The target is a vertebrate peptidylprolyl isomerase of the FKBP family, enzymes that interconvert the cis and trans forms of peptide bonds preceding proline. Its site is a largely aromatic pocket, bordered by charged side chains and by loops that offer backbone groups for hydrogen bonding.

Target sequence: MGVDLETISPGDGRTFPKKGQTCVVHYTGMLQNGRKFDSSRDRNKPFKFKIGRQEVIKGWEEGVAQMSLGQRAKLTCSPDVAYGATGHPGVIPPNATLIFDVELIRIE

The starting binder is an antibody Fv: VH: QVQLVQSGAEVKKPGASVKVSCKASGYSKLKNSINWMRQAPGQGLEWMGWINLNNGGTTYADKFQGRVTFTLDTSISTAYMELSRLRSDDTAVYYCARAQLLLSWEVLGKWGQGTLVTVSS VL: DVVMTQSPLSLPVTLGQPASISCRSSQSLLDSYGITPLHWYLQKPGQSPQLLIYLVSNRAWGVPDRFSGSGSGTDFTLKISRVEAEDVGVYYCMQNVEDPITFGQGTKLEIK

The two are predicted to dock like this:
Amino acid sequence: MGVDLETISPGDGRTFPKKGQTCVVHYTGMLQNGRKFDSSRDRNKPFKFKIGRQEVIKGWEEGVAQMSLGQRAKLTCSPDVAYGATGHPGVIPPNATLIFDVELIRIE
Amino acid sequence: QVQLVQSGAEVKKPGASVKVSCKASGYSKLKNSINWMRQAPGQGLEWMGWINLNNGGTTYADKFQGRVTFTLDTSISTAYMELSRLRSDDTAVYYCARAQLLLSWEVLGKWGQGTLVTVSS
Amino acid sequence: DVVMTQSPLSLPVTLGQPASISCRSSQSLLDSYGITPLHWYLQKPGQSPQLLIYLVSNRAWGVPDRFSGSGSGTDFTLKISRVEAEDVGVYYCMQNVEDPITFGQGTKLEIK
């Protein structure tokens, strides 16, 4: 299964992102061994993207769409919904499963 | 695994043109680009510009504007750099490097092996 | 254009000793997203450059933990806690805040 979502803190349970809306998130991205490769929390500045516009990896497209406003969740993205066999040279190894701690702060 | 394989070394006379290829294998639907750099013998690295692999858009460093052209053949996943009106000070190793968007930022994570272009009379 | 200035340009080091390389930019490298796209590359003899450190302080995968990066704004440092023979080469800092992308002049690390 491409992406698994595990709730860390519940959201409102009723307000979900719709295609074309801007999601405002904080995230921490980790390799499966726990090594952090990126975090918006380290920058103290939320990340914004339009859901359904292929601005982010498929695992986020599918995973964040299942999150309600205010929810914080762990997204486990298999390679086929992340960076695949290509990886991101120097940062994400080939065929890496990625773990994201994502908080959906706002939908705009 | 991602590989960037460049064409072989070239020897050219002043006034000629050279076309260096860079075959970029691997998969990405996210924004990515091929950046071109060069390194004269014993010197540092100099950025020449980039081509967007998703839409073919180009940006050229001012120094090379009018002399350099980047093109893309998507059918064989190959980017090209053509430098015209060659001078002896264009003798350098030319590198391609792939930049791929990781959420909100990019880095030149993979570089080709380099192509030596020698310009001599 | 953002000018990147490295020092020293030549760095002879005894095996096992620490090394430090400075990189200064002509303007702040903090971008509008709160990111500092300052990266370090190592070019070993006869090889193409390889990514060593990204975003100031993050080691690329496969890079030994004896390498570390630090800094902010306009002042950045690469440190090697204990130099090994395989560390020989030319180190470049690079900014990707704005086009044109610019590199430092390079620091040639040699074993003395």
């Amino acid at each position: 299964m491409g992406v698994d979502l595990e709730t860390i803190s519940p959201g409102d349970g009723r307000t979900f992102p719709k295609k074309g809306q801007t999601c405002v998130v904080h995230y921490t991205g980790m390799l499966q061994n726990g090594r952090k490769f990126d975090s918006s929390r380290d920058r103290n500045k939320p990340f914004k993207f339009k859901i359904g516009r292929q601005e982010v990896i498929k695992g986020w497209e599918e995973g964040v769409a299942q999150m309600s406003l205010g929810q914080r969740a762990k997204l486990t993205c298999s390679p086929d919904v992340a960076y695949g066999a290509t990886g991101h040279p120097g940062v994400i190894p080939p065929n890496a499963t990625l773990i994201f701690d994502v908080e959906l702060i706002r939908i705009e | 695994q991602v590989q960037l394989v460049q064409s072989g070394a070239e020897v050219k006379k002043p006034g000629a043109s050279v076309k260096v290829s860079c075959k970029a294998s691997g998969y990405s639907k996210l924004k990515n680009s091929i950046n071109w750099m060069r390194q004269a013998p014993g010197q540092g690295l100099e950025w020449m510009g980039w081509i967007n692999l998703n839409n073919g858009g180009t940006t050229y460093a001012d120094k090379f504007q009018g002399r350099v052209t980047f093109t893309l053949d998507t059918s064989i996943s190959t980017a090209y750099m053509e430098l015209s009106r060659l001078r002896s000070d264009d003798t350098a190793v030319y590198y391609c490097a792939r930049a791929q968007l990781l959420l909100s930022w990019e880095v030149l994570g993979k570089w080709g092996q380099g192509t030596l272009v020698t310009v001599s009379s | 254009d953002v000018v990147m200035t490295q020092s020293p340009l030549s760095l002879p080091v005894t095996l096992g000793q620490p090394a430090s390389i400075s990189c200064r930019s002509s303007q702040s490298l903090l971008d509008s997203y709160g990111i500092t796209p300052l990266h370090w590359y190592l070019q070993k003899p006869g090889q193409s450059p390889q990514l060593l450190i990204y975003l100031v302080s993050n080691r690329a995968w496969g890079v030994p933990d004896r390498f570390s990066g630090s800094g902010s704004g306009t002042d950045f440092t690469l440190k090697i806690s204990r130099v090994e023979a395989e560390d020989v080469g030319v180190y470049y800092c690079m900014q990707n805040v704005e086009d044109p992308i610019t590199f430092g002049q390079g620091t040639k690390l040699e074993i003395k």

Binder residues carry the prefix VH or VL and are numbered sequentially along each chain; residues without a prefix belong to the target. All structures and outcomes here are computational: they are predicted by a model, not measured in an assay. Each step modifies the reference, the best design up to that point.

Initially, CDR-H3 occupies the pocket, with VH Leu102 against Phe37, Tyr83, His88 and Val91, and VH Leu103 against Tyr27, Phe47 and Trp60. VH Leu30, in CDR-H1, covers Val56 and Tyr83. Along the rim, VL hydrogen-bonds to Arg35, Phe37, Lys45 and Gly90.

The first step, VH G26Y/L102T, is strongly disfavored by the calculation. VH Gly26 in CDR-H1 only grazes Thr86, whereas VH Leu102 lies among aromatic rings. The variant has no reliable pose. A shorter, more polar threonine may fill that space poorly, although replacing a flexible glycine with tyrosine could also be responsible.

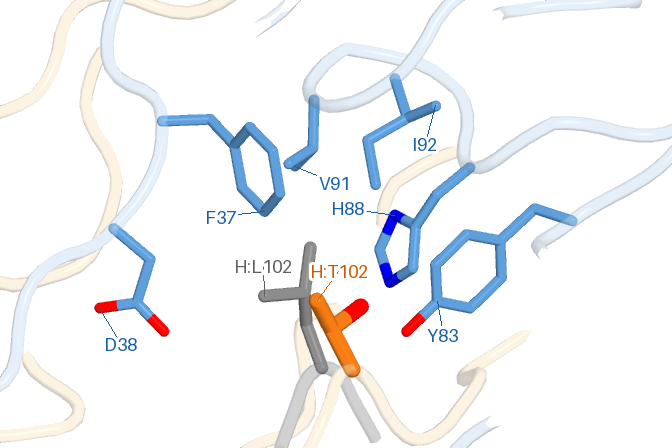
VH L102T among Phe37, Tyr83, His88 and Val91, with the old side chain in gray, the new one in orange and target residues in blue. Throughout, dashed lines are the polar contacts of just the one model drawn; the discussion ignores those that don't recur across predictions.

With VH L30F/L103H, predicted binding is greatly reduced. Both leucines meet hydrophobic surfaces in the reference, and their replacements cannot be placed with confidence. Histidine brings polar nitrogens to the position facing Phe47 and Trp60, while phenylalanine needs more room beside Val56. Either could account for the loss.

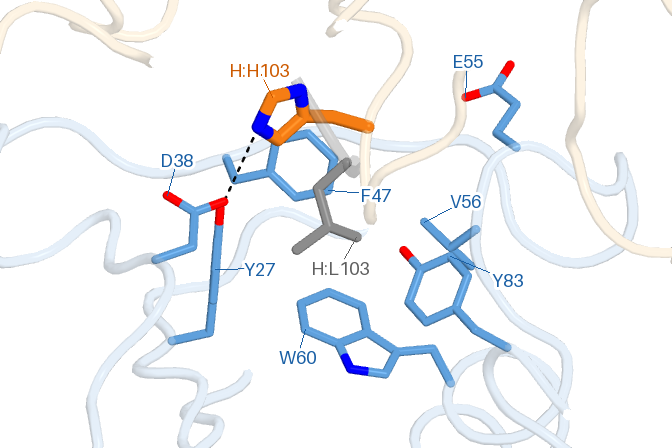
VH L103H with Tyr27, Phe47, Val56 and Trp60.

The predicted effect of VH Q100N/L103V is strongly negative. VH Gln100 in CDR-H3 rests on His88 and forms a backbone hydrogen bond to it. Each edit keeps the general chemistry but shortens the side chain, so insufficient reach is a plausible cause, though no dependable pose is available to check it.

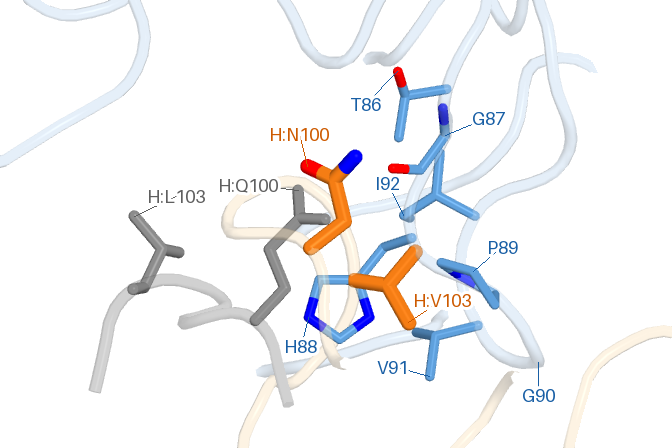
VH Q100N/L103V overlaid on the reference pose, with the target loop from Thr86 to Ile92.

Combining VH L101W with VL Y54R sharply reduces predicted binding. VH Leu101 only brushes Tyr83 and His88, while the framework residue VL Tyr54 hydrogen-bonds to the Phe37 backbone and lies against Val91. The new arrangement is uncertain: tryptophan may crowd CDR-H3, or arginine may be a poor substitute for a ring beside Val91.

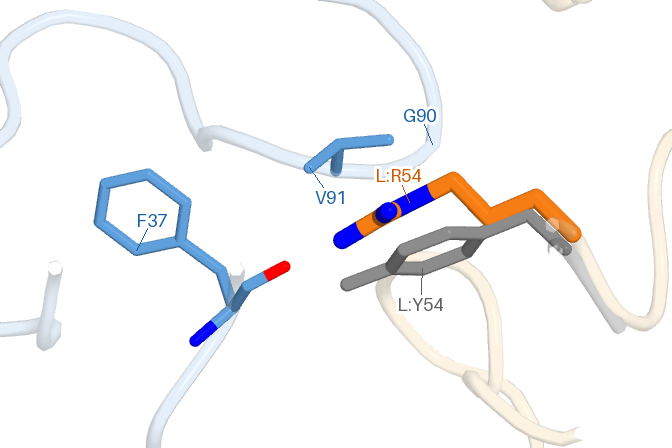
VL Y54R overlaid on the reference pose, beside Phe37, Gly90 and Val91.

VH Q100M is favored by the calculation and replaces the starting design as the reference. Methionine keeps both the packing and the backbone hydrogen bond with His88, and adds contact with Thr86. A flexible, nonpolar chain of about glutamine's length seems to fit this loop better, and a bond made through the backbone has no need of the side-chain amide.

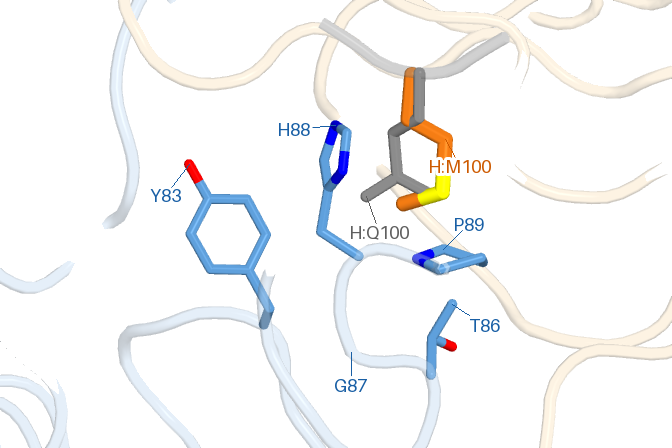
VH Q100M with Tyr83, Thr86, His88 and Pro89.

On this background, VH M100V/L103W has a large negative predicted effect. It removes the methionine spanning Thr86 and His88 and puts a bulky indole where VH Leu103 fits among Tyr27, Phe47, Val56 and Trp60. No trustworthy pose results. Overfilling the pocket and losing reach along the loop are both reasonable explanations.

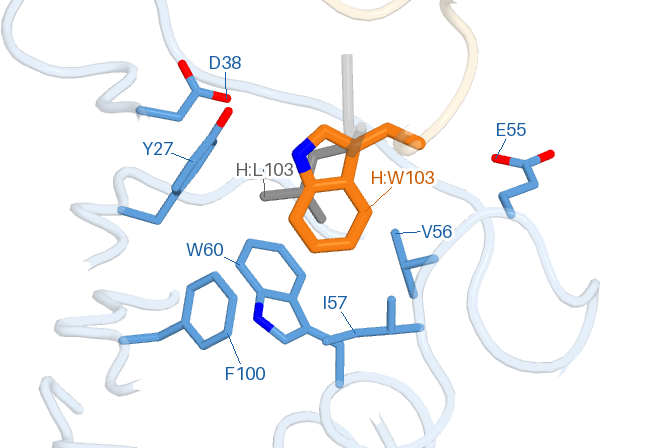
VH L103W with Tyr27, Val56, Ile57, Trp60 and Phe100.

The next step pairs VH L101V with VL Y54F, and the calculation strongly disfavors it. Phenylalanine lacks the hydroxyl with which VL Tyr54 bonds to the Phe37 backbone, and a β-branched valine might alter the shape of CDR-H3 despite the marginal contacts of VH Leu101. With the pose unresolved, neither edit can be singled out.

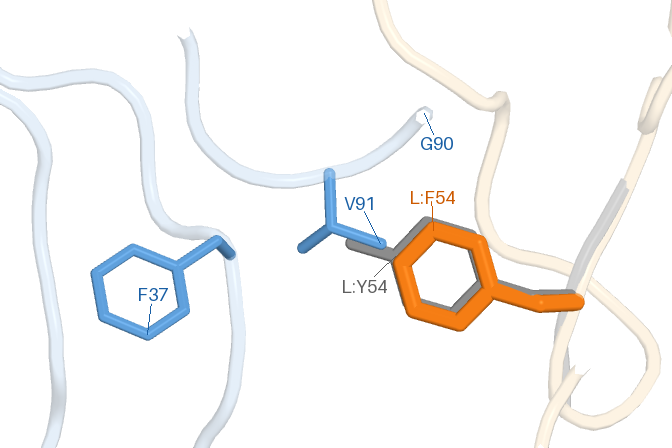
VL Y54F superimposed on the reference pose, with Phe37, Gly90 and Val91.

VH L30I/L103F also greatly reduces predicted binding. In the reference, VH Leu30 touches Val56, Ile57 and Tyr83, and VH Leu103 sits in the aromatic pocket. Both replacements are hydrophobic, yet the complex is no longer modelled reliably, which suggests that shape matters at one or both positions.

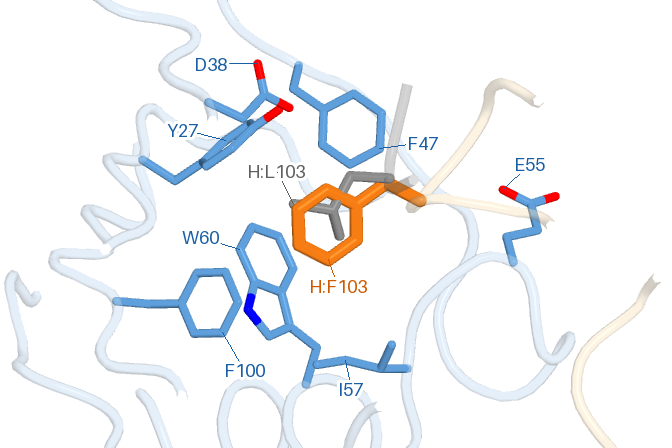
VH L103F with Tyr27, Phe47, Trp60 and Phe100.

VH L30R, made alone, is strongly disfavored by the calculation. The leucine's contacts with Val56, Ile57 and Tyr83 give way to an uncertain pose, and here the loss belongs to a single edit. This largely nonpolar patch probably cannot accommodate a long, charged side chain or compensate for stripping away its water.

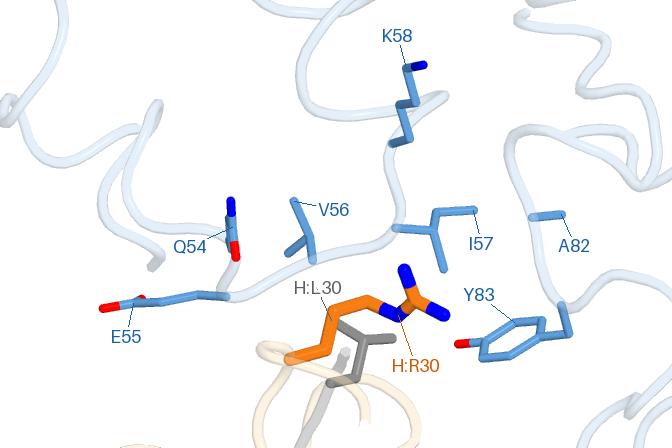
VH L30R with Glu55, Val56, Ile57, Lys58 and Tyr83.

With VH L101Q/W105F, predicted binding is improved, and both CDR-H3 edits enter the reference. VH Gln101 remains at the fringe of Tyr83 and His88. VH Phe105 still rests against Asp38, but gives up the tryptophan's hydrogen bond to it and its contact with Val91. Nearby, VH Ser104 gains a hydrogen bond to Asp38, VH Leu103 reaches Phe100, and VH Leu102 exchanges contact with Asp38 for Tyr83. The loop appears to settle better into the pocket, though either edit could drive this.

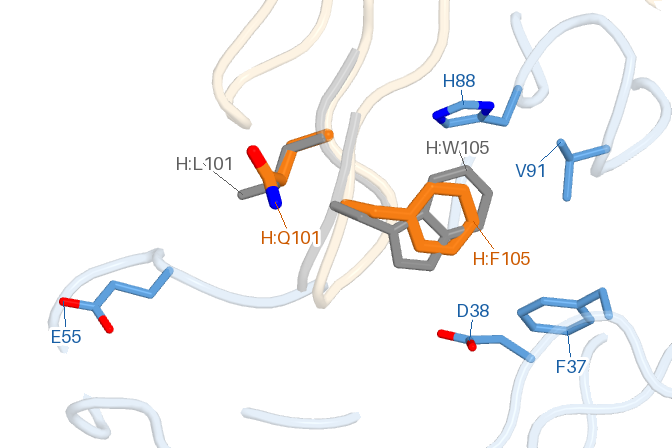
VH L101Q/W105F with Phe37, Asp38, Glu55, His88 and Val91.

For VH Q101S, the predicted effect is strongly negative. The serine makes a backbone hydrogen bond to His88, which glutamine only skims, and VL Leu51 gains contact with Gly90, while VH Leu30 loses Val56. These changes do not explain so large a loss, but they show that a residue with little direct contact can still matter.

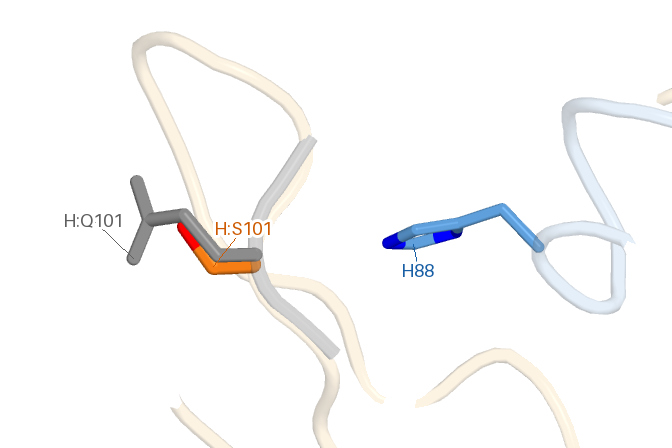
VH Q101S beside His88.

VH L108I together with VL Y33R reduces predicted binding. VH position 108 has no persistent target contact in either form, and VL position 33, in CDR-L1, stays at the edge of Lys45. Elsewhere, the hydrogen bonds from VH Ser104 to Asp38 and from VL Ser32 to Lys45 disappear, as does the contact of VL Ala60 with Gly90. Repulsion between arginine and Lys45 may unsettle the rim, although an indirect effect of isoleucine is also possible.

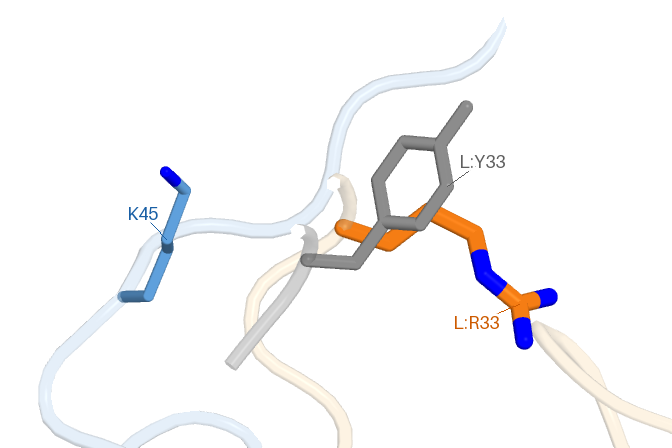
VL Y33R beside Lys45.

VH S104A with VL Y33G is favored by the calculation, and the pair is carried forward. Alanine retains the contact with Phe47 while surrendering the serine's hydrogen bonds to Tyr27, Asp38 and Arg43. VL Gly33, like the tyrosine, hardly meets Lys45. The contacts give no clear reason for the gain. The serine's bonds may scarcely repay the cost of burying a hydroxyl, or glycine may relax CDR-L1.

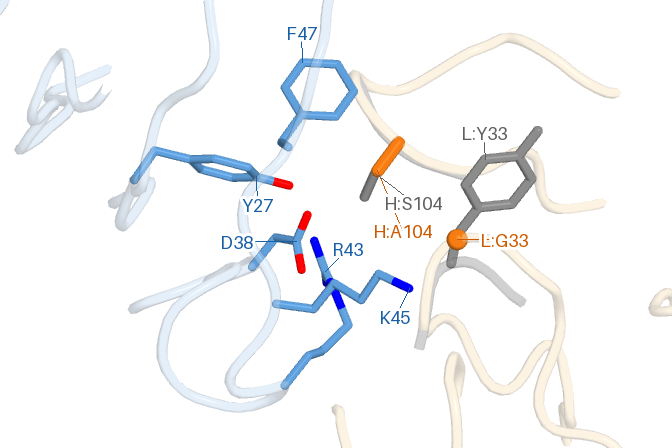
VH S104A and VL Y33G with Tyr27, Asp38, Arg43, Lys45 and Phe47.

At the same heavy-chain position, VH A104D has a negative predicted effect, so alanine stays. Aspartate keeps the Phe47 contact and adds a hydrogen bond to Tyr27 and a salt bridge with Arg43, but it also lies close to the like charge of Asp38. VH Leu103 loses Phe100, and VL Ala60 loses a backbone hydrogen bond to Arg35. Repulsion and the cost of burying a carboxylate probably outweigh the new polar bonds.

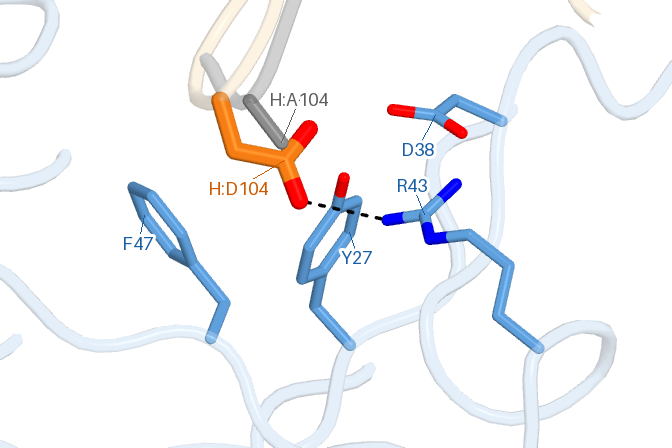
VH A104D with Tyr27, Asp38, Arg43 and Phe47.

VL I35V/D99E improves predicted binding and becomes the reference. In CDR-L1, VL Val35 lies against Arg43 as the isoleucine does, while VL position 99 in CDR-L3 makes no lasting target contact before or after. VH Leu30 gains Ile57 and VH Leu103 loses Phe100. These small shifts leave the improvement unexplained, and neither edit can take sole credit.

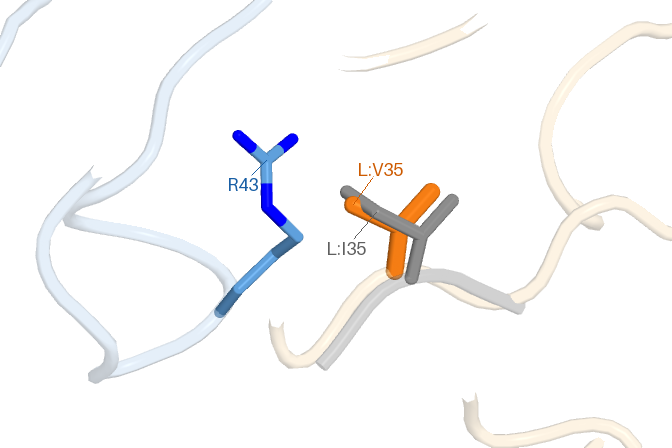
VL I35V beside Arg43.

This design is the best overall, and the calculation strongly favors it over the start. It carries VH Q100M/L101Q/S104A/W105F and VL Y33G/I35V/D99E, and its interface is modelled with confidence.

Final sequence: VH: QVQLVQSGAEVKKPGASVKVSCKASGYSKLKNSINWMRQAPGQGLEWMGWINLNNGGTTYADKFQGRVTFTLDTSISTAYMELSRLRSDDTAVYYCARAMQLLAFEVLGKWGQGTLVTVSS VL: DVVMTQSPLSLPVTLGQPASISCRSSQSLLDSGGVTPLHWYLQKPGQSPQLLIYLVSNRAWGVPDRFSGSGSGTDFTLKISRVEAEDVGVYYCMQNVEEPITFGQGTKLEIK

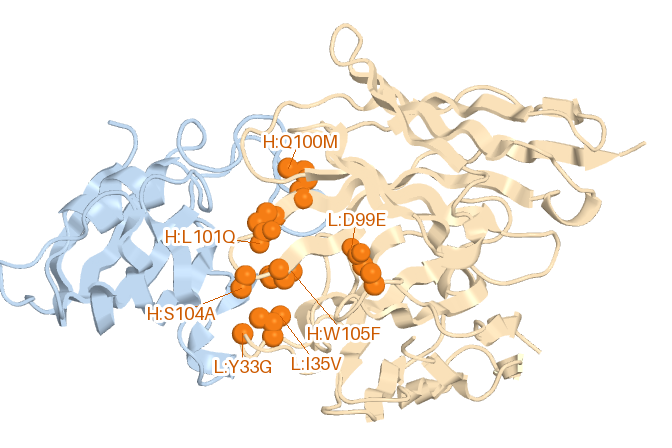
The whole final complex, with the target in pale blue, the binder in pale orange and side chains that differ from the start as orange spheres.

Against this target, the predictions favor a closely fitted hydrophobic center: VH Leu102 against Phe37, Tyr83 and His88, VH Leu103 among Tyr27, Phe47, Val56 and Trp60, and VH Leu30 over Val56, Ile57 and Tyr83. Every step that replaces one of these leucines is strongly disfavored, although only VH L30R is tested alone. Around them, single edits support methionine over glutamine at VH 100, glutamine over serine at VH 101, and small, neutral alanine over aspartate at VH 104. VH Phe105, VL Gly33, VL Val35 and VL Glu99 are supported only as members of pairs.

At the rim, the favored designs keep VL Tyr54, with its hydroxyl directed at the Phe37 backbone, and the final model has backbone hydrogen bonds linking VL Ser32 to Lys45, VL Arg59 to Arg35 and VL Trp61 to Gly90. The predictions argue against a positive charge on the Val56 patch, a carboxylate beside Asp38 and, less certainly, a change of size or shape at VH 103 or an arginine near Lys45. They also give no reason to pursue extra hydrogen bonds at the expense of nonpolar fit.